Side-chain swaps in a nanobody directed at ribosomal protein L7ae

The target is the 50S ribosomal protein L7ae from Eubacteriales.

Target sequence: MLNKEKAASLLGLAMKAGQVVSGEFSAEKTIRSGKAHLVILSEDASENTRKKFTNMAVWYKVPVTEFLPKADLGRRIGKGERSVAAVTDKNLAEAIKKQLGIQTEA

Starting nanobody, numbered sequentially rather than by an antibody scheme: QLQLVESGGGLVQAGGSMRLSCAASGSFSDYYDGWHRQAPGKQRELVAAISDDETNYDDSVKGRFTISRDNTKNTVYLQMNSLKVEDTAVYYCARYVFRGITLYEYWGQGTQVTVSS

The predicted pose of the binder on its target:
């Protein structure tokens, strides 16, 4: 069962643990350096942002999900509106994926 | 459901050219495609990727390989020019599709490319 509220709470926990970067510049740098384990795009990200980060996630082999409106994504990590965030801890990324009904890595 | 079938591989002399095709089944409105390769004993690597608005290439193939797609035929191509022995590998196409909130990847069976000197 999909549990978006639990996933959002885990994202907030990941931010408190220093395991979330957010915003296009920081997320891009984190993905390109191999430190990202999950990319979160907001449901209402612009098509340009969505395409940019989906292409990047495909290229760097990082799972990507569309999750939360911009306002809620930002609020959960203690920021203003955010279109994109990256989770940098593999275990927390897997826990979030599990709550969203996403297959864990084989 | 989604199936990918590669074709066009084989034996080619170094310096030669080859075109790989990947026929996809199913209908999708928003998808991303890539060509990967795996040499013996090595990890699979993404060498080219394409979406509606951009293409990307690994530095080892940039300028020599061209990815393209024909959405009306639901087919992805890899044109490989100036082939080197180092390009010898099994080539796999992959398609990435959002299903719900997540991006899923689908793989073909692979086609062998062998470049002889």
């Amino acid at each position: 069962m999909l549990n978006k509220e639990k996933a959002a709470s885990l994202l907030g926990l990941a931010m408190k643990a220093g395991q979330v970067v957010s915003g296009e510049f920081s997320a891009e740098k984190t993905i390109r350096s191999g430190k990202a384990h999950l990319v979160i795009l907001s449901e209402d990200a612009s098509e340009n942002t969505r395409k940019k980060f989906t292409n990047m996630a495909v290229w760097y082999k990082v799972p990507v999900t569309e999750f939360l409106p911009k306002a809620d994504l930002g609020r959960r990590i203690g920021k203003g509106e955010r279109s994109v965030a990256a989770v940098t801890d593999k275990n927390l990324a897997e826990a979030i994926k599990k709550q969203l009904g996403i297959q864990t890595e084989a | 459901q989604l199936q990918l079938v590669e074709s066009g591989g084989g034996l080619v002399q170094a310096g030669g050219s080859m075109r790989l095709s990947c026929a996809a089944s199913g209908s999708f409105s928003d998808y991303y495609d890539g060509w990967h390769r795996q040499a013996p004993g090595k990890q699979r690597e993404l060498v080219a990727a394409i979406s509606d608005d951009e293409t990307n290439y690994d530095d080892s193939v940039k300028g020599r390989f061209t990815i393209s797609r024909d959405n009306t035929k639901n087919t992805v191509y890899l044109q490989m020019n100036s082939l080197k022995v180092e390009d010898t590998a099994v080539y796999y196409c992959a398609r990435y599709v959002f299903r719900g909130i997540t991006l899923y990847e689908y793989w073909g069976q692979g086609t062998q490319v062998t470049v002889s000197s």

All structures and binding changes described here are computed predictions, not measurements.

1. The first step makes the swap Ile101Gly in the binder's CDR3. Ile101 rests against target Glu66 and Leu100, while its backbone hydrogen-bonds to target Thr65 and the main chain of Glu66. The variant comes out behind in the prediction, so the starting design remains the incumbent. Glycine keeps the backbone bonds but loses the packing, which suggests that the side chain makes a contribution of its own.

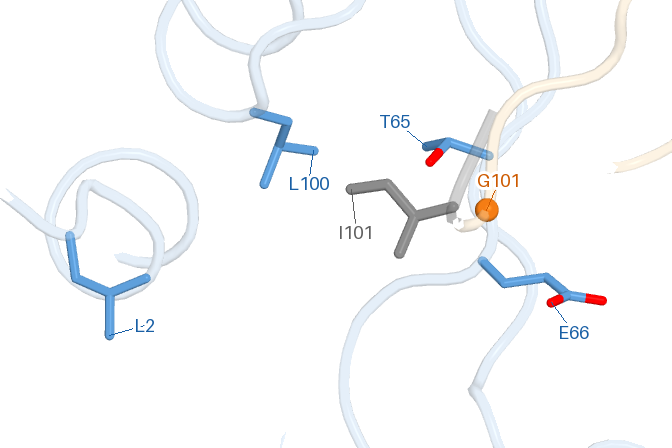
Ile101Gly beside target Thr65, Glu66 and Leu100, with the old side chain in gray, the new residue in orange and target residues in blue. Here and below, any dashes link polar atoms that lie close in one sampled model; some don't hold up in repeat predictions, and the text doesn't count them.

2. Tyr96Ile replaces a CDR3 tyrosine that lies against Val58 on a target helix. This swap is expected to reduce affinity greatly and is discarded. The variant cannot be placed reliably on the target, so its contacts are unknown. A short, branched side chain may fail to fill the space that the ring occupies.

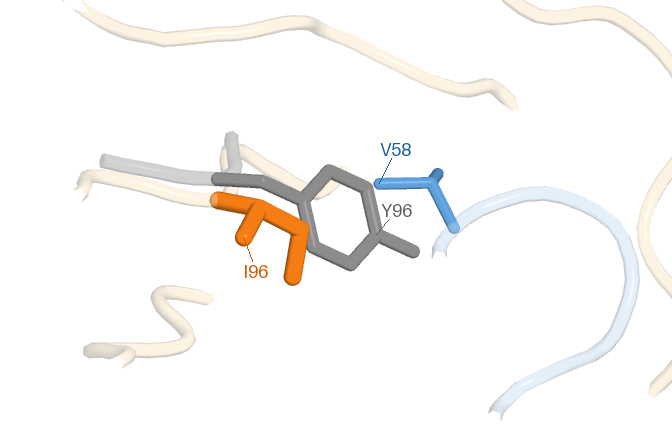
Tyr96Ile near target Val58, with the variant laid onto the incumbent's pose.

3. Leu103Trp alters a CDR3 residue that contacts target Thr54 and Val64 and shares a main-chain hydrogen bond with the latter. In the prediction it falls far behind the incumbent. No dependable binding arrangement emerges, and one plausible reading is that the indole is too large for the space leucine fills.

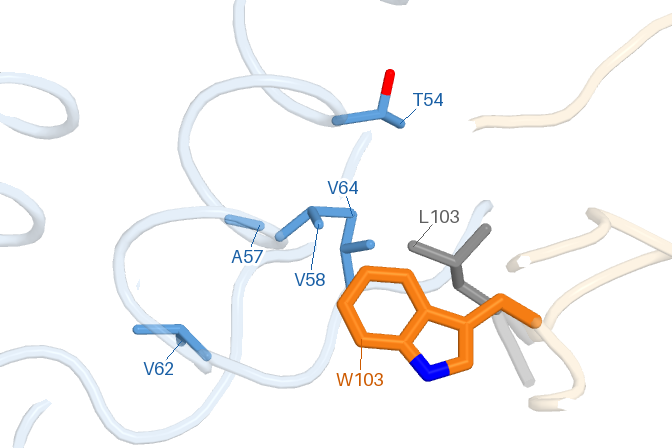
Leu103Trp among target Thr54, Ala57, Val58, Val62 and Val64.

4. Thr102Gly removes a CDR3 side chain that leans on target Ile102. The variant comes out ahead in the prediction and becomes the incumbent. Gly102 only grazes target Val64 and Ile102, so added packing does not explain the gain. Glycine's small size and backbone freedom may let the neighboring binder residues settle more comfortably along the target strand.

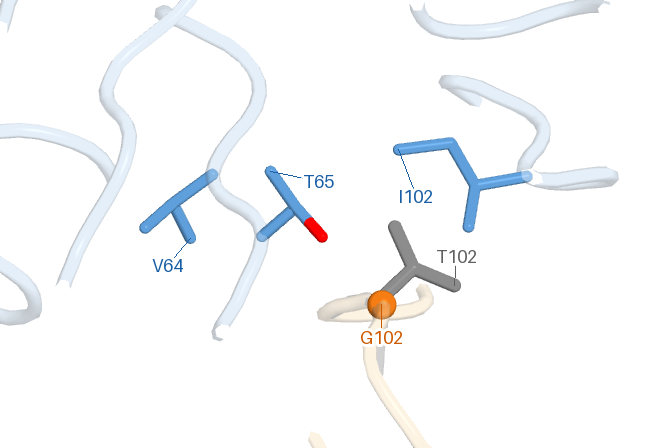
Thr102Gly beside target Val64, Thr65 and Ile102.

5. Ile101Gly returns, now next to the binder's Gly102. Here too the isoleucine touches target Glu66 and Leu100 and bonds through its backbone to Thr65 and Glu66. The swap is expected to reduce affinity, and isoleucine stays. The backbone bonds persist and binder Glu54 gains a hydrogen bond to target Asn55, but the side-chain packing is lost, apparently at a cost in either background.

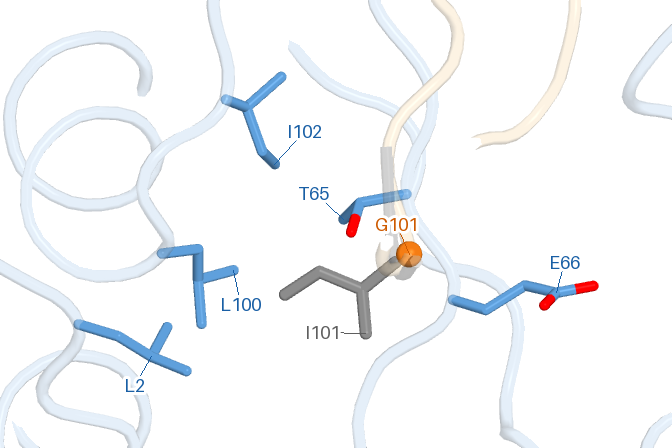
Ile101Gly with target Leu2, Thr65, Glu66, Leu100 and Ile102.

6. Leu103Gln puts a polar amide in place of the leucine lying on target Thr54 and Val64. The prediction leaves this variant far behind. Glutamine contacts target Pro63 and hydrogen-bonds to the Val64 backbone, but gives up leucine's packing. Other contacts shift as well, with binder Ser51 losing its bond to target Asn55. A polar group seems a poor substitute on this largely nonpolar patch.

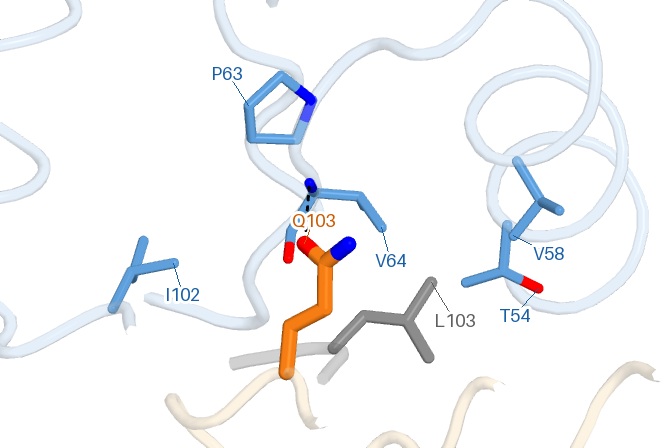
Leu103Gln near target Thr54, Val58, Pro63 and Val64.

7. In CDR2, Ser51Leu replaces a serine that hydrogen-bonds to target Asn55. A large reduction in affinity is expected, and the incumbent stands. Leucine touches target Lys51 and Asn55 without forming that bond, and binder Tyr32 and Glu54 lose their packing on Asn55. The larger group probably crowds a polar cluster, a cost that a new salt bridge from binder Asp52 to target Lys51 does not repay.

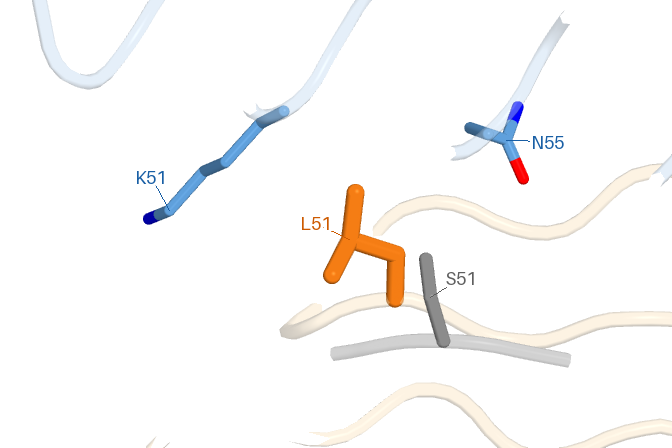
Ser51Leu beside target Lys51 and Asn55.

8. Asp58Phe changes a CDR2 residue that, in the incumbent, only brushes target Trp59. It comes out behind in the prediction. The phenylalanine makes equally marginal contact, so the two rings gain no real packing. The contacts do not explain the decline, although leaving a hydrophobic ring exposed could contribute.

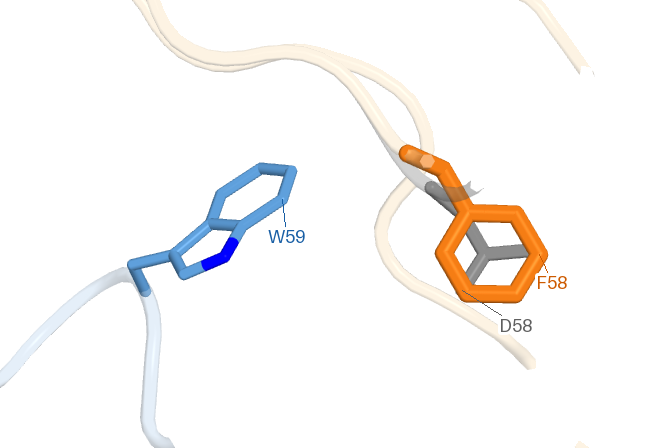
Asp58Phe near target Trp59.

9. Asp30Asn neutralizes the CDR1 aspartate that forms a salt bridge with target Arg50. The swap is expected to reduce affinity and is not kept. Asparagine makes only glancing contact with target Glu47, while binder Phe98 parts from target Arg50 and binder Tyr32 from target Val58. Since the two side chains are close in size, the missing charge is the likely cause.

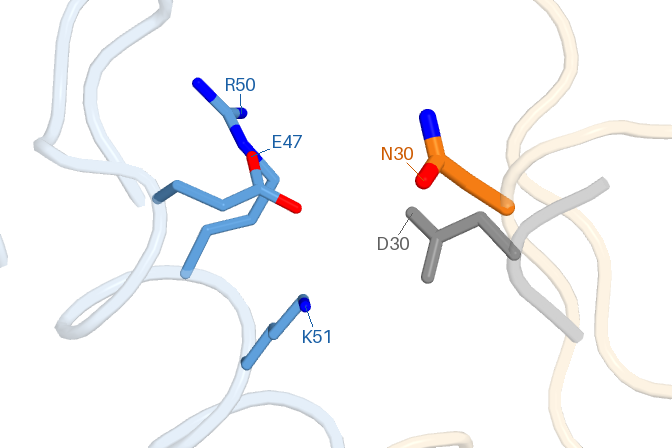
Asp30Asn with target Glu47, Arg50 and Lys51.

10. Leu103Lys introduces a positive charge where leucine meets target Thr54 and Val64. The variant finishes far behind in the prediction, with a placement too uncertain for contacts to be read. Burying a charge is generally costly. Taken with the tryptophan and glutamine results, this suggests a site that needs both nonpolar character and moderate size.

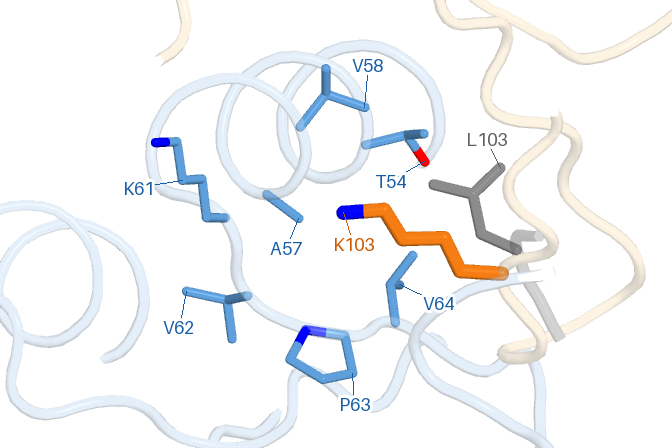
Leu103Lys laid onto the incumbent's pose, near target Thr54, Val58, Lys61 and Val64.

11. Phe98Met exchanges a CDR3 ring that contacts target Arg50, Thr54, Val64 and Glu66 for a flexible chain. Reduced affinity is expected, so the incumbent is unchanged. Methionine still reaches Val64 and Glu66 on the target strand but loses Arg50 and Thr54 on the helix. A broad, flat side chain appears better able to span the two.

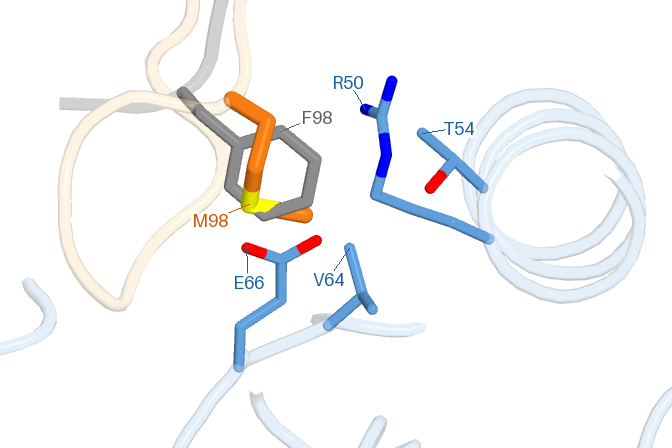
Phe98Met among target Arg50, Thr54, Val64 and Glu66.

12. Tyr32Arg replaces the CDR1 tyrosine lying across target Thr54, Asn55 and Val58. This variant comes out ahead in the prediction and takes over as incumbent, carrying Gly102 with it. Arginine retains the packing on Thr54 and Val58 and hydrogen-bonds to Asn55, as binder Asp53 now does too. These polar gains seem to outweigh the nearby like charge of target Arg50 and a lost contact between binder Phe98 and target Val64.

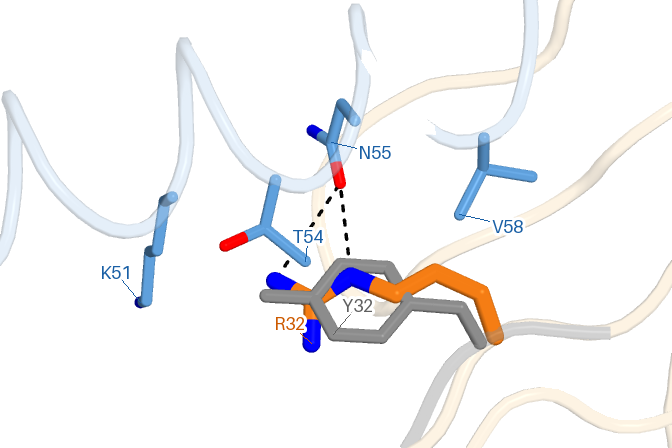
Tyr32Arg beside target Lys51, Thr54, Asn55 and Val58.

13. Gly102Phe places a ring where glycine just skims target Val64 and Ile102. It is expected to reduce affinity sharply, and glycine is retained. Phenylalanine does pack against target Thr65, Leu100 and Ile102, but binder Arg32 loses target Val58 and binder Tyr104 loses target Gln103. The ring may act as a wedge, gaining local contact while disturbing the wider fit.

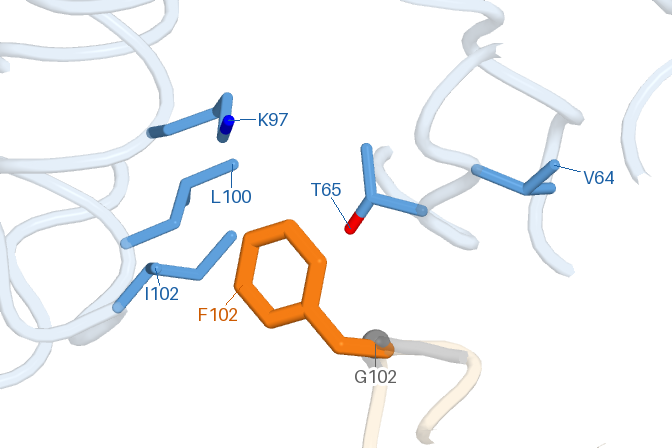
Gly102Phe with target Val64, Thr65, Leu100 and Ile102.

14. Phe98Trp enlarges the ring that now touches target Arg50, Thr54 and Glu66. The swap is expected to enhance affinity and joins Arg32 and Gly102 in the incumbent. Tryptophan keeps those contacts, adds target Leu41, Val64 and Thr65, and hydrogen-bonds to Thr54. Binder Arg32 no longer sits close to target Arg50, though binder Leu103 loses its main-chain bond to target Val64. The indole probably fills the space between helix and strand more completely.

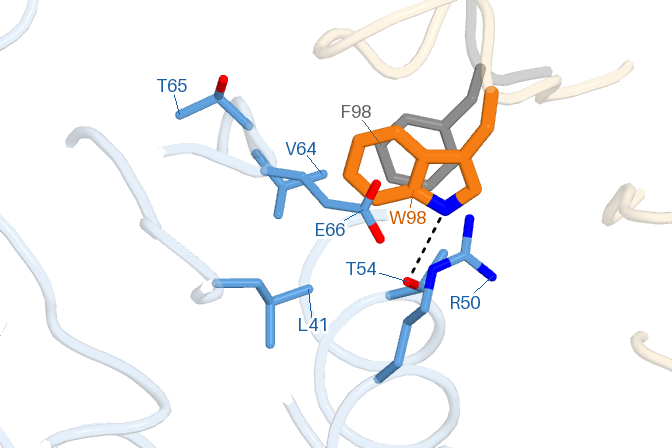
Phe98Trp among target Leu41, Arg50, Thr54, Val64, Thr65 and Glu66.

15. Arg32Glu reverses the charge of the residue that rests on target Thr54 and Val58 and hydrogen-bonds to Asn55. The prediction puts it far behind the incumbent. Glutamate still touches Thr54 and bonds to Asn55, including its backbone, but loses Val58, and binder Asp53 loses its own bond to Asn55. Shorter reach and another negative charge near the binder's acidic CDR2 may both count against it.

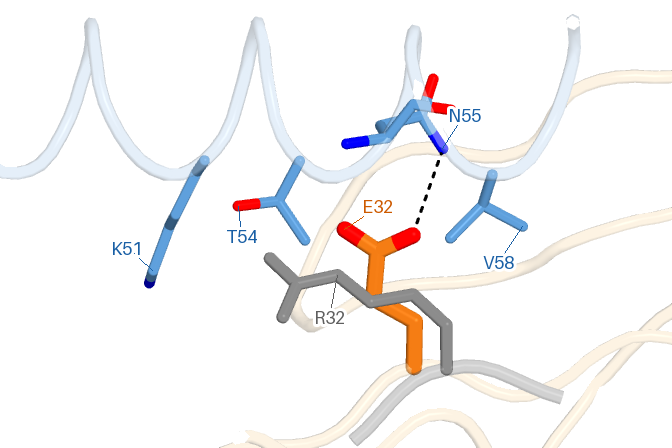
Arg32Glu beside target Lys51, Thr54, Asn55 and Val58.

16. Ile101Trp enlarges a side chain that contacts target Glu66, Leu100 and Ile102. The variant comes out about level in the prediction, and the incumbent keeps isoleucine. Tryptophan preserves the backbone bonds to target Thr65 and Glu66 and lies against Lys4, Phe67 and Leu100, while binder Leu103 and Tyr104 gain hydrogen bonds to the target's main chain. It seems to trade one set of contacts for another of similar worth.

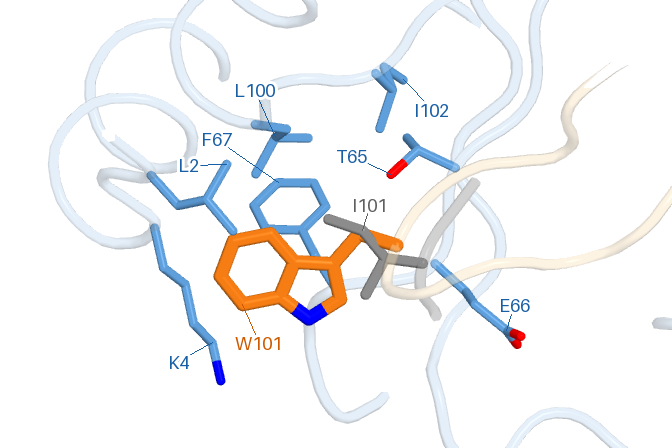
Ile101Trp with target Lys4, Glu66, Phe67, Leu100 and Ile102.

17. Asn56Asp adds a charge to a CDR2 residue that sits against target Trp59. Affinity is expected to fall, so the swap is dropped. Aspartate keeps that contact, but binder Asp53 and Glu54 lose their hold on target Asn55, even as the framework gains contacts with target Val58 and Lys61. Repulsion within an already acidic loop is a possible explanation.

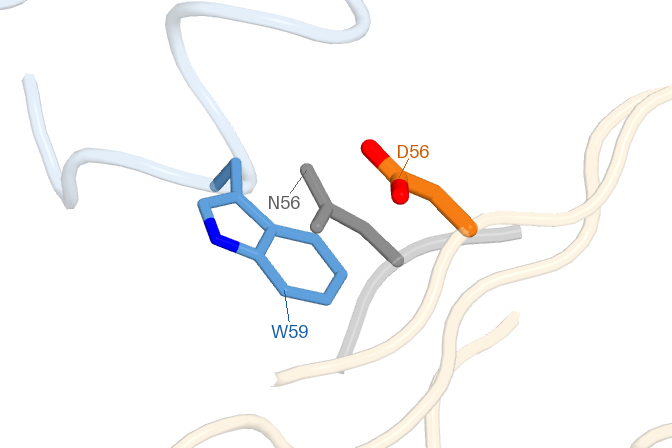
Asn56Asp beside target Trp59.

18. Asp30Arg reverses the charge on the binder's side of the salt bridge to target Arg50. It comes out behind in the prediction. The arginine finds a different salt bridge, with target Glu66, but lies near the positive Arg50. Binder Trp98 also loses its packing on target Leu41 and Arg50 and its bond to Thr54. As in step 9, the aspartate appears to support the ring at binder position 98 as well as pairing charges.

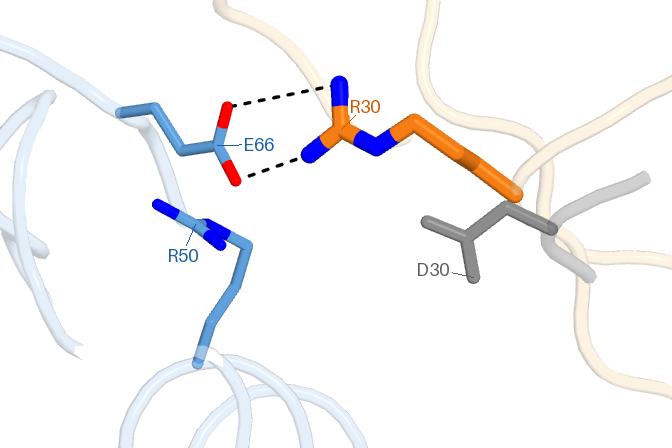
Asp30Arg with target Arg50 and Glu66.

19. Tyr57Met changes a CDR2 tyrosine at the very edge of contact with target Trp59. Affinity is expected to stay about the same, and the incumbent is kept. Methionine is just as peripheral, which suggests that neither side chain contributes much to the interface.

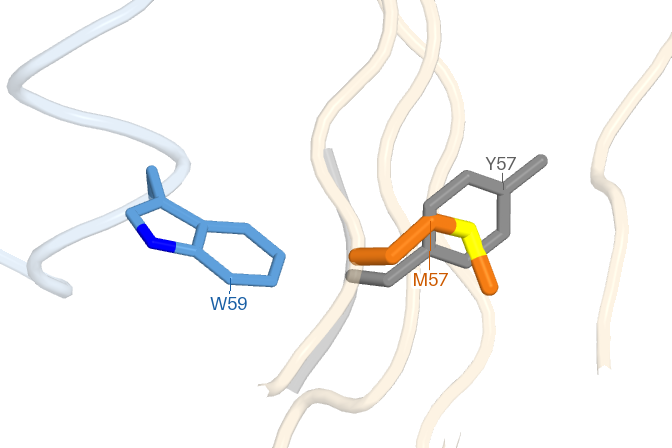
Tyr57Met near target Trp59.

The best design overall is Tyr32Arg/Phe98Trp/Thr102Gly, which comes out far ahead of the starting nanobody in the prediction and has a confidently modelled interface.

Final sequence: QLQLVESGGGLVQAGGSMRLSCAASGSFSDYRDGWHRQAPGKQRELVAAISDDETNYDDSVKGRFTISRDNTKNTVYLQMNSLKVEDTAVYYCARYVWRGIGLYEYWGQGTQVTVSS

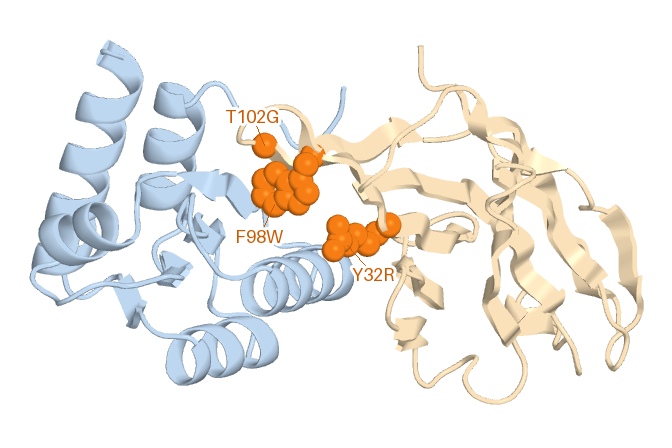
The final complex, with the target in pale blue, the binder in pale orange and the side chains that differ from the start as orange spheres.

The predictions favor a binder that engages both the target helix from Arg50 to Trp59 and the strand from Val64 to Glu66, with CDR3 bridging them. At binder position 98 they favor a large aromatic, tryptophan over phenylalanine and phenylalanine over methionine. Position 101 pairs its backbone with the strand and benefits from a substantial hydrophobic side chain, isoleucine and tryptophan serving about equally. Position 102 does best as glycine, and 103 as leucine, with the bulkier, polar and charged alternatives all far behind. Tyrosine at 96, against target Val58, is strongly preferred to isoleucine.

Along the helix, the favored chemistry is more polar. Binder position 30 does best with a negative charge facing target Arg50. Arginine at 32 combines packing on target Thr54 and Val58 with a hydrogen bond to Asn55, which also bonds to the binder's small Ser51 and to Asp53. Neutral asparagine is preferred to aspartate at 56, where it joins binder Leu46 and Ala49 around target Trp59. Binder residues 104 to 106 contact the target's C-terminal tail in the model, but no swap tests their importance.

The predictions argue against bulk at binder positions 51 and 102, new negative charge at 32 or 56, loss of the acid at 30, and phenylalanine at 58. More broadly, they favor side chains that fit without displacing their neighbors, since several swaps that gain a local contact while disturbing others come out behind.